# Fitting a nanobody to a mixed surface on a HemS/ChuX protein

A surface that interleaves charged side chains, hydrophobic patches and exposed backbone poses a difficult problem: a partner must cover the greasy parts while compensating each polar group for the water it loses. Here that surface belongs to a haemin-degrading HemS/ChuX domain-containing protein from Bacteroidota, and the binder is a nanobody. All structures and outcomes below are computed, not measured.

Target sequence: MNAVAESKASTLRAAWEGLKKSKPTLRIRDCAQELGVSEAELLATTVGDYSTKLEGDWTKLVERLPELGRVMSLTRNEGCVLEHKGPFQKIEIMGPPTHRMATVIGPIETRVFFSAWKFGFAVRLQTPHGLQQSIQIFDEAGNAVTKIF

Starting nanobody: QVQLQESGGGLVQAGGSLRLSCAASERTSSLYWMGWFRQGPGKEREFAAAIFSLLDATYYADSVKGRFTISRDNDKNTVYLQMNSLKPDDTAVYYCAATDSIFVVDYRRPEEYDYWGQGTQVTVSS

Folding the sequences together gives this model.
């Protein structure tokens, strides 16, 4: 791994830690905005600490989400947070490779457009409310696409 | 309870190839992370390769990247390490490791893996 990328990540992480101390109620999305970076860039500073970067075929991940049992699927933008609790169940992958998608039917009902799935992380974070585990997916701009808790 | 058994080690000349196998003796749970660590003479155990089965994602130490390939078969509980262009520095006991946790934060750390094989010796002569 090159030293320049590690130095920038260390500098960014230090700025984020400082921001968390001065504004402890800010969520990672808000911290990213204040620091002028994407949420994925901030989360990437935690790789090896409390997250790991996931790479691979996202269709395989989605097909096996039912193995996780009961989860909370969270999708958020500036105007709305959707929280679906339950298992992933009926999943169909379709479409050509350039526009591959999935439909999910059941307690969690959603459509997934894999062209927007660029970066992923497994996160294991100790919080005041206990251990939080999630898979977090980001688009090419580094904005959150969806998170599974 | 999962038991891992390595096979395929041996003596090989520099530049040669070996293929290691690791079979899980029980398949009642998914082993989401499987990998290989190695310990050379007088060295600490170090990460070589890992595979995350939910994505079929593969990860490699810089020292083996391009020469080693980790893979798994369709039954999901057997993993292989194809070792090409072997060097004397690759001489080590190779250990298979696994965990049924999805949420591994650093796949390079032995502490992330719950199950370990007993190791297979690979010796690369110059």
């Amino acid at each position: 791994m090159n030293a320049v990328a590690e130095s920038k990540a260390s500098t960014l992480r230090a700025a984020w830690e400082g921001l968390k101390k001065s504004k402890p109620t800010l969520r990672i999305r808000d911290c990213a905005q204040e620091l002028g970076v994407s949420e994925a860039e901030l989360l990437a500073t935690t790789v090896g600490d409390y997250s790991t970067k996931l790479e691979g075929d996202w269709t395989k991940l989605v097909e096996r989400l039912p193995e996780l049992g009961r989860v909370m699927s969270l999708t958020r933008n500036e105007g709305c947070v959707l929280e679906h609790k339950g298992p992933f169940q009926k999943i169909e992958i379709m479409g050509p490779p350039t526009h591959r998608m999935a439909t999910v039917i059941g307690p969690i009902e959603t459509r997934v457009f894999f062209s927007a799935w660029k970066f992923g992380f497994a996160v294991r974070l100790q919080t005041p409310h206990g251990l939080q585990q999630s898979i977090q997916i980001f688009d090419e701009a580094g904005n959150a696409v969806t998170k599974i808790f | 309870q999962v038991q891992l058994q390595e096979s395929g080690g041996g003596l090989v000349q520099a530049g040669g190839s070996l293929r290691l196998s690791c079979a899980a003796s029980e398949r009642t749970s998914s082993l989401y992370w499987m990998g290989w660590f190695r310990q050379g003479p007088g060295k600490e155990r170090e990460f070589a390769a890992a595979i995350f089965s939910l994505l079929d994602a593969t990860y490699y130490a810089d020292s083996v990247k391009g020469r080693f390939t980790i893979s798994r078969d369709n039954d999901k509980n057997t993993v292989y390490l194809q070792m090409n262009s072997l060097k004397p520095d690759d001489t080590a006991v190779y250990y298979c490791a696994a965990t049924d946790s999805i949420f591994v934060v650093d796949y390079r750390r032995p502490e992330e893996y719950d199950y370990w094989g007993q190791g297979t010796q690979v010796t690369v002569s110059s």

Numbering runs sequentially along each chain and follows no antibody scheme. Residues belong to the binder unless assigned to the target. Each step is compared with the baseline, the best design so far.

## Aspartate 56 to arginine

In predicted binding, this replacement is a step backward. Asp56, in CDR2, forms a salt bridge with target Lys60. Arginine puts a like charge there, and neighbouring contacts with target Glu55 and Asp57 disappear, suggesting that repulsion unsettles the loop.

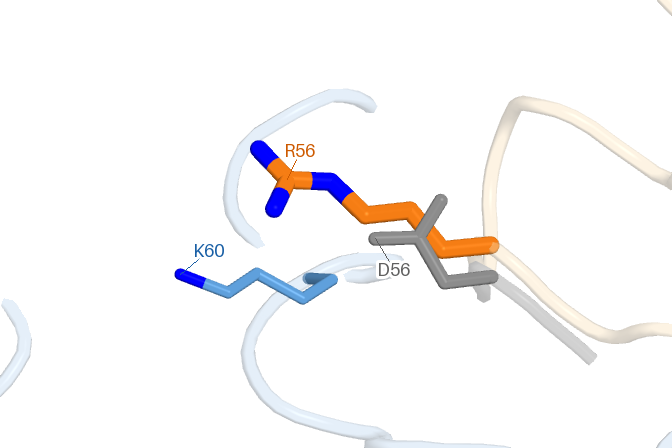
Aspartate 56 to arginine beside target Lys60, with the old side chain gray, the new orange and the target blue. Throughout, dashed lines are the polar contacts of just the one model drawn; the text counts only contacts that most of the models share.

## Leucine 54 to lysine

With this replacement, the complex is predicted to form far less readily. The binder's Leu54 rests against target Leu61 and Arg64 on a helix. The variant cannot be placed reliably, perhaps because this sheltered position accommodates a charge poorly.

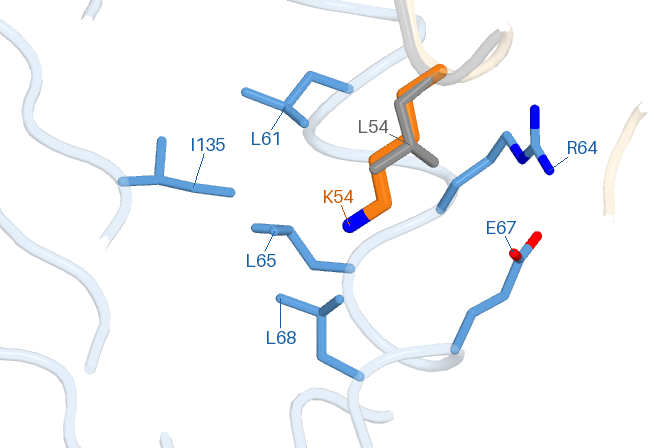
Leucine 54 to lysine, laid onto the earlier pose, near target Leu61, Arg64 and Leu68.

## Alanine 57 to serine

This replacement is expected to leave binding about unchanged. Ala57 lies against target Glu55. Serine hydrogen-bonds to that residue's backbone, but Leu55 loses its backbone bond to target Asp57, so the effects may cancel. The baseline keeps alanine.

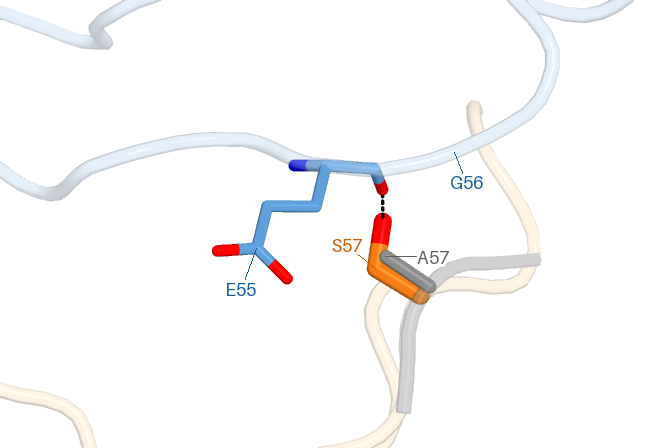
Alanine 57 to serine beside target Glu55 and Gly56.

## Leucine 55 to asparagine

In modelled binding, this replacement improves on the baseline and is carried forward. Leu55 lies along the target loop from Leu54 to Asp57 and touches target Trp58 and Leu61. Asparagine hydrogen-bonds to the backbone of target Glu55 and Asp57 while resting against target Lys60 and Leu61. An amide plausibly suits exposed peptide groups better than a hydrocarbon does.

Elsewhere, Phe103 gains contact with target Ala122 and Ile135, and Tyr59 with target Glu55, although the binder's Leu54 releases target Leu61 and Val105 leaves target Ser51.

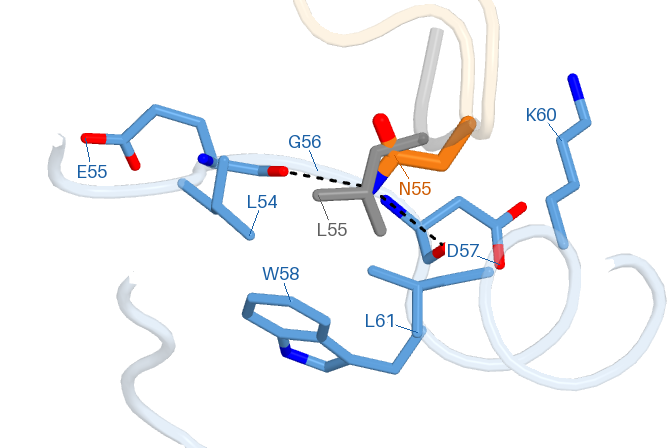
Leucine 55 to asparagine among target Glu55, Asp57, Lys60 and Leu61.

## Serine 29 to valine, isoleucine 102 to valine, glutamate 112 to proline

The modelled complex forms far less readily with these replacements. Position 29 loses its backbone hydrogen bond to target Arg64, while position 102 still grazes target Leu68. Target Arg124 loses both its salt bridge with Glu112 and its bond to the Phe103 backbone. That seems costly, but no replacement is isolated.

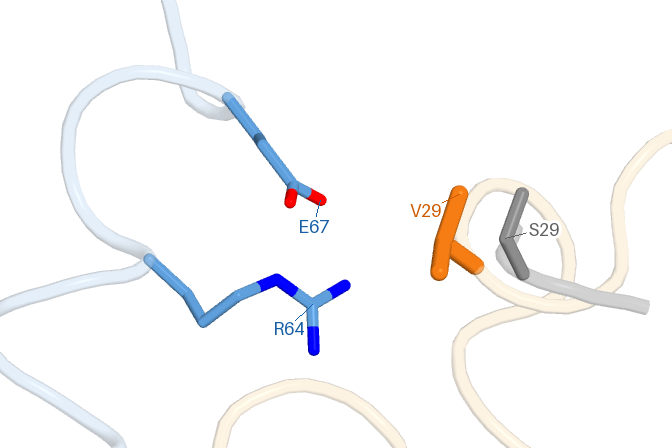
Serine 29 to valine near target Arg64 and Glu67.

## Tyrosine 59 to asparagine

This replacement is expected to weaken binding greatly. Tyr59, in CDR2, leans on target Glu55 and hydrogen-bonds to its backbone. No dependable arrangement emerges with asparagine, which is probably too short to do both jobs.

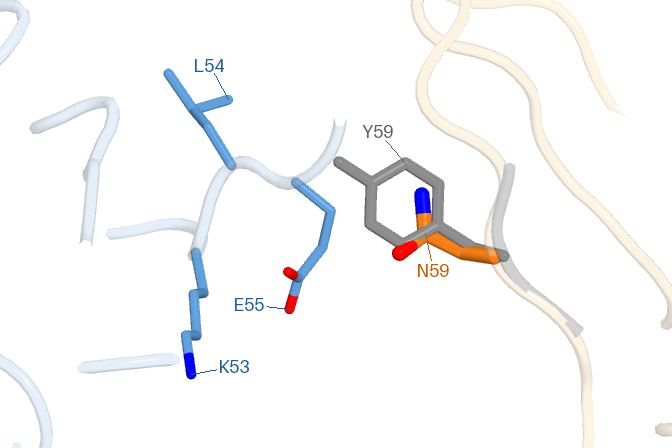
Tyrosine 59 to asparagine beside target Lys53, Leu54 and Glu55.

## Tyrosine 59 to asparagine, phenylalanine 103 to threonine, aspartate 106 to arginine

In predicted binding, this combination is a large step backward. Phe103, in CDR3, spans target Ala122, Arg124 and Gln133 through Ile135, whereas Asp106 only brushes target Thr52. The variant's placement is uncertain, and since Asn59 is already damaging alone, the other contributions are unknown.

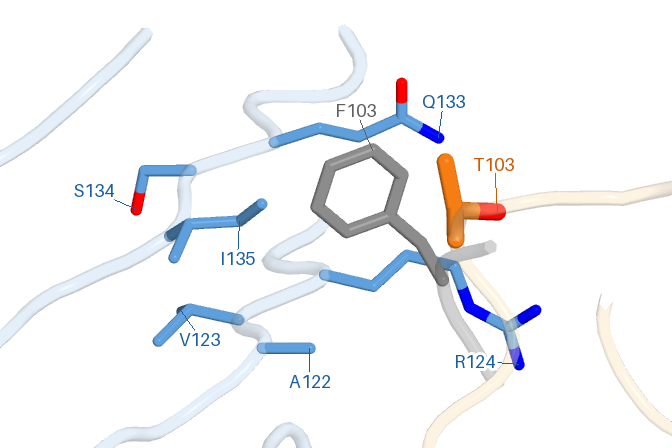
Phenylalanine 103 to threonine, laid onto the earlier pose, near target Ala122, Arg124 and Ile135.

## Tyrosine 32 to arginine

With arginine here, the complex is computed to form far less readily. Tyr32, in CDR1, hydrogen-bonds to target Glu67. Arginine could in principle pair with that carboxylate, yet no convincing complex results. Repulsion from nearby target Arg64 is one possible cause.

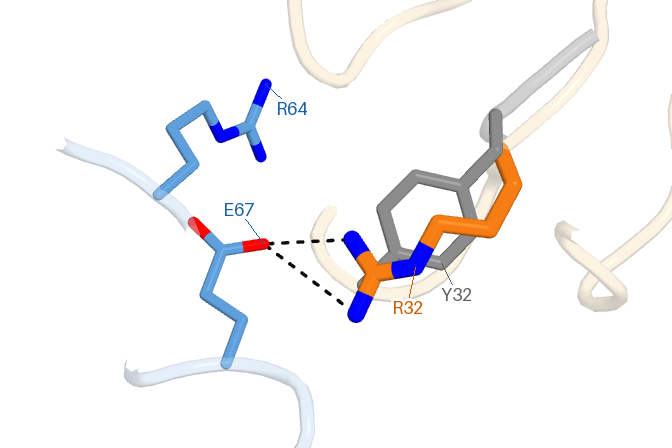
Tyrosine 32 to arginine near target Arg64 and Glu67.

## Phenylalanine 52 to tyrosine

The prediction is that this replacement sharply weakens binding. Phe52, in CDR2, makes a hydrophobic contact with target Leu54. The variant has no reliable fit, possibly because the added hydroxyl would be buried without a partner.

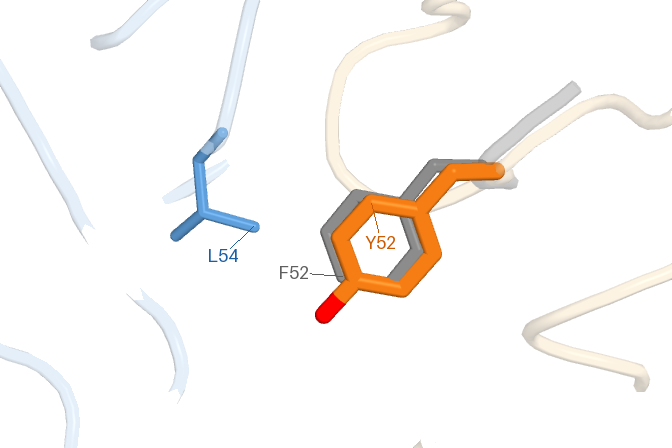
Phenylalanine 52 to tyrosine beside target Leu54.

## Tyrosine 32 to glutamate, valine 105 to alanine, tyrosine 107 to leucine

In computed binding, this set falls far behind the baseline. Val105 covers target Gly48 through Tyr50 and Arg124, and Tyr107 rests on target Thr52. The new contacts cannot be assigned. Glu32 would face target Glu67, a plausible source of repulsion, though all three replacements may contribute.

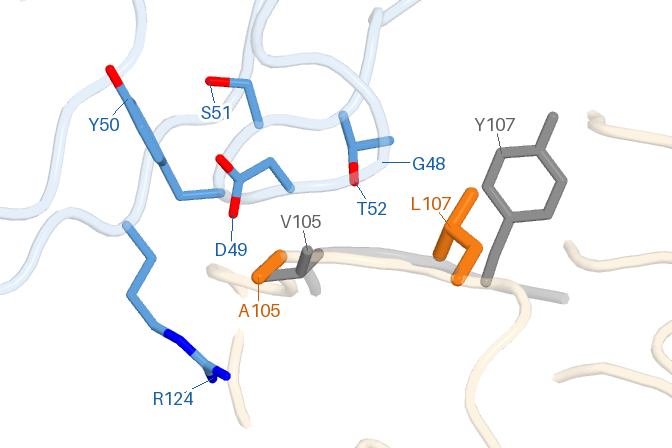
Valine 105 to alanine and tyrosine 107 to leucine near target Gly48 through Thr52.

## Serine 53 to threonine, valine 105 to alanine, aspartate 106 to serine

With these replacements, the complex is predicted to form more readily, and all three enter the baseline. Thr53 preserves the backbone hydrogen bond to target Arg64. Ala105 gives up valine's packing but keeps its backbone bond to target Thr52 and adds one to the backbone of target Gly48. Ser106, like aspartate, makes only glancing contact.

Smaller side chains may let the CDR3 backbone approach more closely, but the gain belongs to the set.

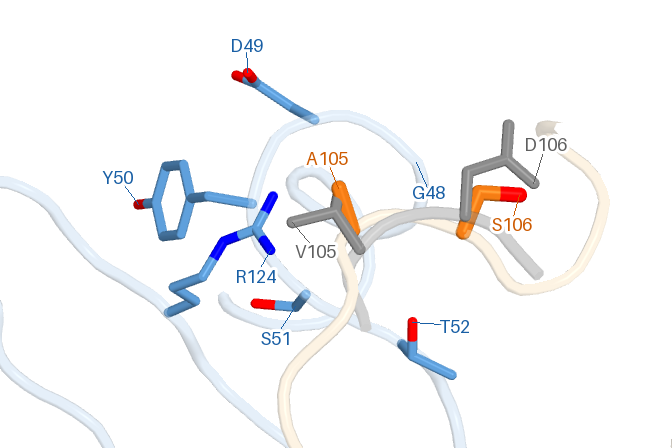
Valine 105 to alanine and aspartate 106 to serine near target Gly48, Tyr50 and Thr52.

## Phenylalanine 103 to leucine

This replacement is expected to weaken binding greatly. Leucine still meets target Gln133 through Ile135 but loses target Ala122 and Arg124. The Glu112 salt bridge and the bond from Ala105 to target Gly48 also go, despite new CDR3 contacts with target Asp49 and Tyr50. The broad ring apparently spans both strands as leucine cannot.

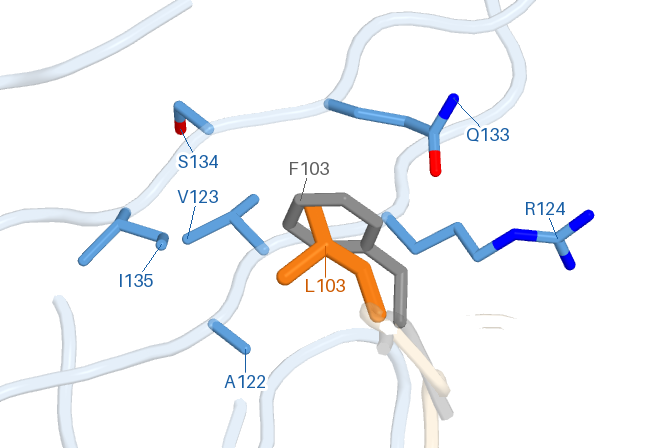
Phenylalanine 103 to leucine among target Ala122, Arg124, Gln133 and Ile135.

## Asparagine 55 to histidine, serine 106 to alanine, tyrosine 107 to phenylalanine

In modelled binding, this combination is a major setback. Its geometry is unresolved. Histidine may fail to reproduce the bonds from Asn55 to the target backbone, although the hydroxyls removed near target Thr52 could also matter.

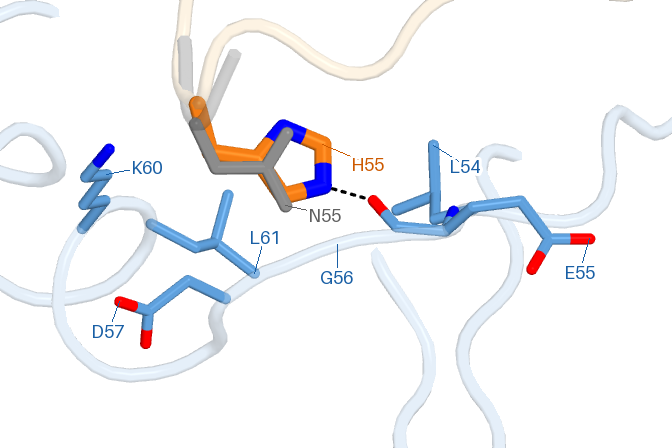
Asparagine 55 to histidine near target Glu55, Asp57 and Lys60.

## Tyrosine 32 to phenylalanine, isoleucine 102 to glutamine, phenylalanine 103 to arginine

After these replacements, the complex is expected to form far less readily. No trustworthy arrangement is found. Phe32 lacks the hydroxyl that bonds to target Glu67, Gln102 brings polarity toward target Leu68, and Arg103 would put a positive charge by target Arg124. Any of these could contribute.

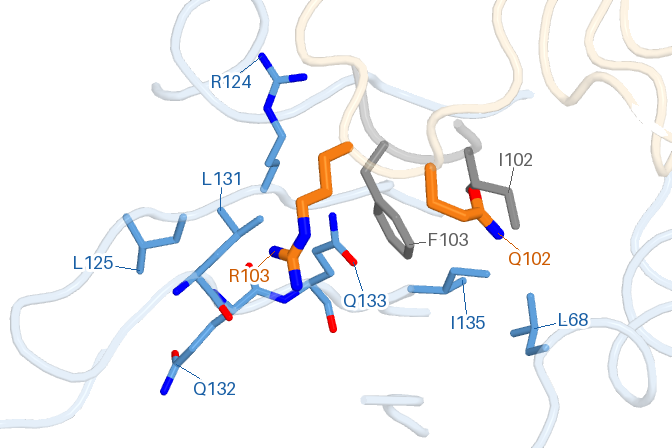
Phenylalanine 103 to arginine and isoleucine 102 to glutamine, laid onto the earlier pose, near target Leu68, Arg124 and Ile135.

## Serine 29 to isoleucine, tyrosine 32 to phenylalanine, tyrosine 59 to glycine

The prediction is that this set severely weakens binding. The original residues hydrogen-bond to target Arg64, Glu67 and Glu55, respectively. The variant cannot be positioned with confidence, perhaps because CDR1 and CDR2 lose support together.

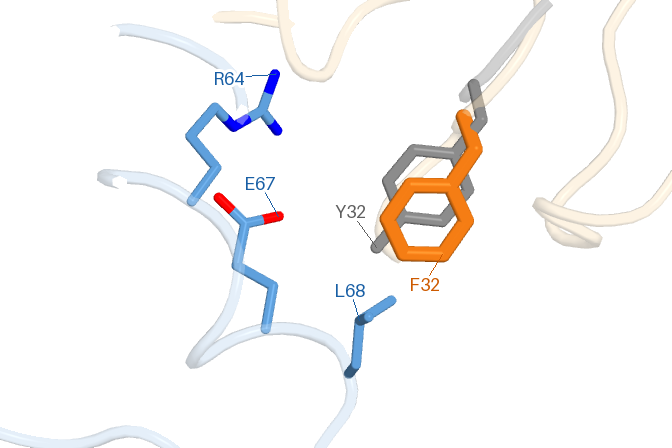
Tyrosine 32 to phenylalanine near target Arg64, Glu67 and Leu68.

## Serine 29 to valine, tyrosine 59 to aspartate, glutamate 112 to valine

In predicted binding, this trio lies far below the baseline. With no clear structure, the causes are conjectural: Val29 may disturb the bond to target Arg64, Asp59 substitutes a like charge for the ring against target Glu55, and Val112 cannot form a salt bridge with target Arg124.

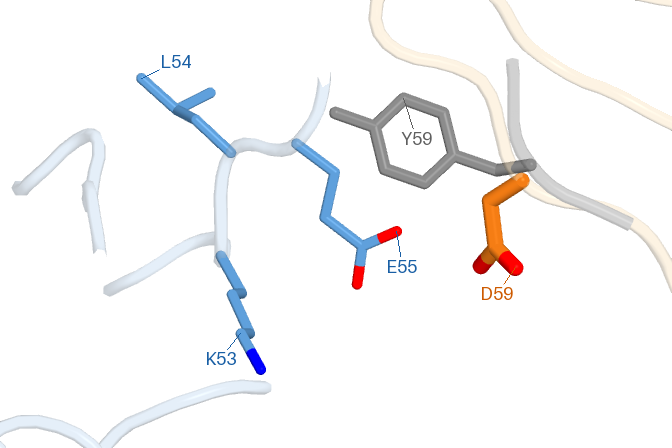
Tyrosine 59 to aspartate beside target Lys53, Leu54 and Glu55.

## Threonine 53 to arginine, alanine 105 to valine, glutamate 112 to aspartate

The modelled complex forms far less readily with this set. Arg53 gains a salt bridge to target Glu67, and Asp56 one to target Arg64, but Ser29, Tyr32 and Leu54 lose their hydrogen bonds to that helix. Val105 trades the backbone bond to target Gly48 for packing, and the shorter Asp112 no longer holds target Arg124. The new ion pairs apparently cannot repay these losses.

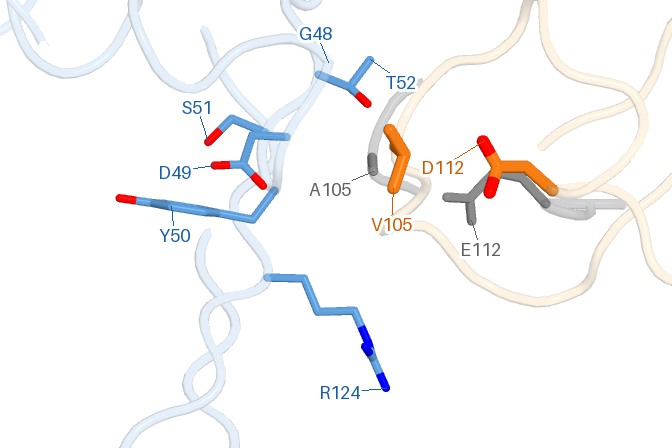
Alanine 105 to valine and glutamate 112 to aspartate near target Gly48, Thr52 and Arg124.

## Isoleucine 102 to alanine

This replacement is expected to weaken binding greatly. Both side chains only skim target Leu68 and Ala122, so direct contacts do not explain the result. However, Phe103 loses its packing against target Ala122 and Arg124, and the binder's Leu54 its bond to target Arg64. Isoleucine may brace the neighbouring ring.

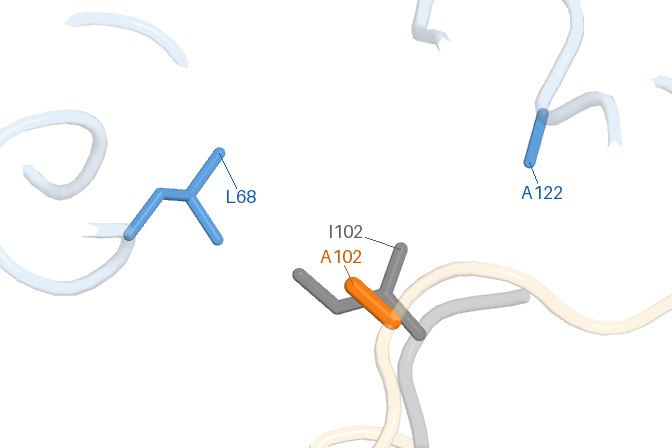
Isoleucine 102 to alanine near target Leu68 and Ala122.

## The resulting design and the site's preferences

The best design carries leucine 55 to asparagine, serine 53 to threonine, valine 105 to alanine and aspartate 106 to serine. It is predicted to bind far better than the starting nanobody, with a confidently modelled interface.

Final nanobody: QVQLQESGGGLVQAGGSLRLSCAASERTSSLYWMGWFRQGPGKEREFAAAIFTLNDATYYADSVKGRFTISRDNDKNTVYLQMNSLKPDDTAVYYCAATDSIFVASYRRPEEYDYWGQGTQVTVSS

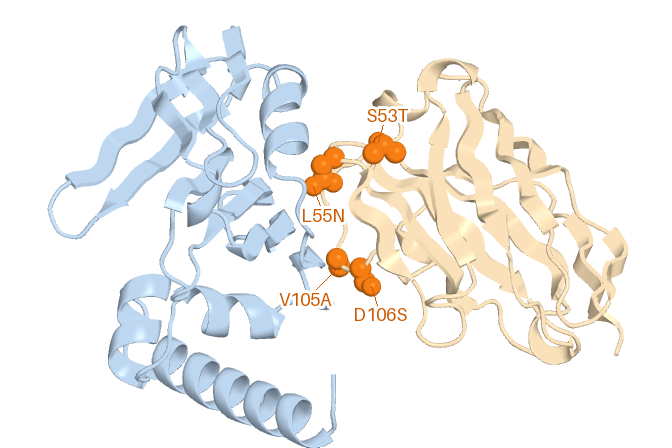
The final complex, with the target pale blue, the binder pale orange and side chains that differ from the start as orange spheres.

Along the target's helix and adjoining loop, the predictions favor hydrophobic Phe52 and Leu54, an amide at 55 for the exposed backbone, and an acid at 56 opposite target Lys60. They also favor tyrosines at 32 and 59, which reach target Glu67 and Glu55.

Across the strands, they favor the aromatic Phe103, a bulky Ile102 beside it and, on evidence from combined replacements, glutamate's full reach at 112. Small residues at 105 and 106 are favored as a set with Thr53.

The predictions argue against positive charge at 32, 54 or 56, a hydroxyl on the ring at 52, and smaller side chains at 59, 102 or 103.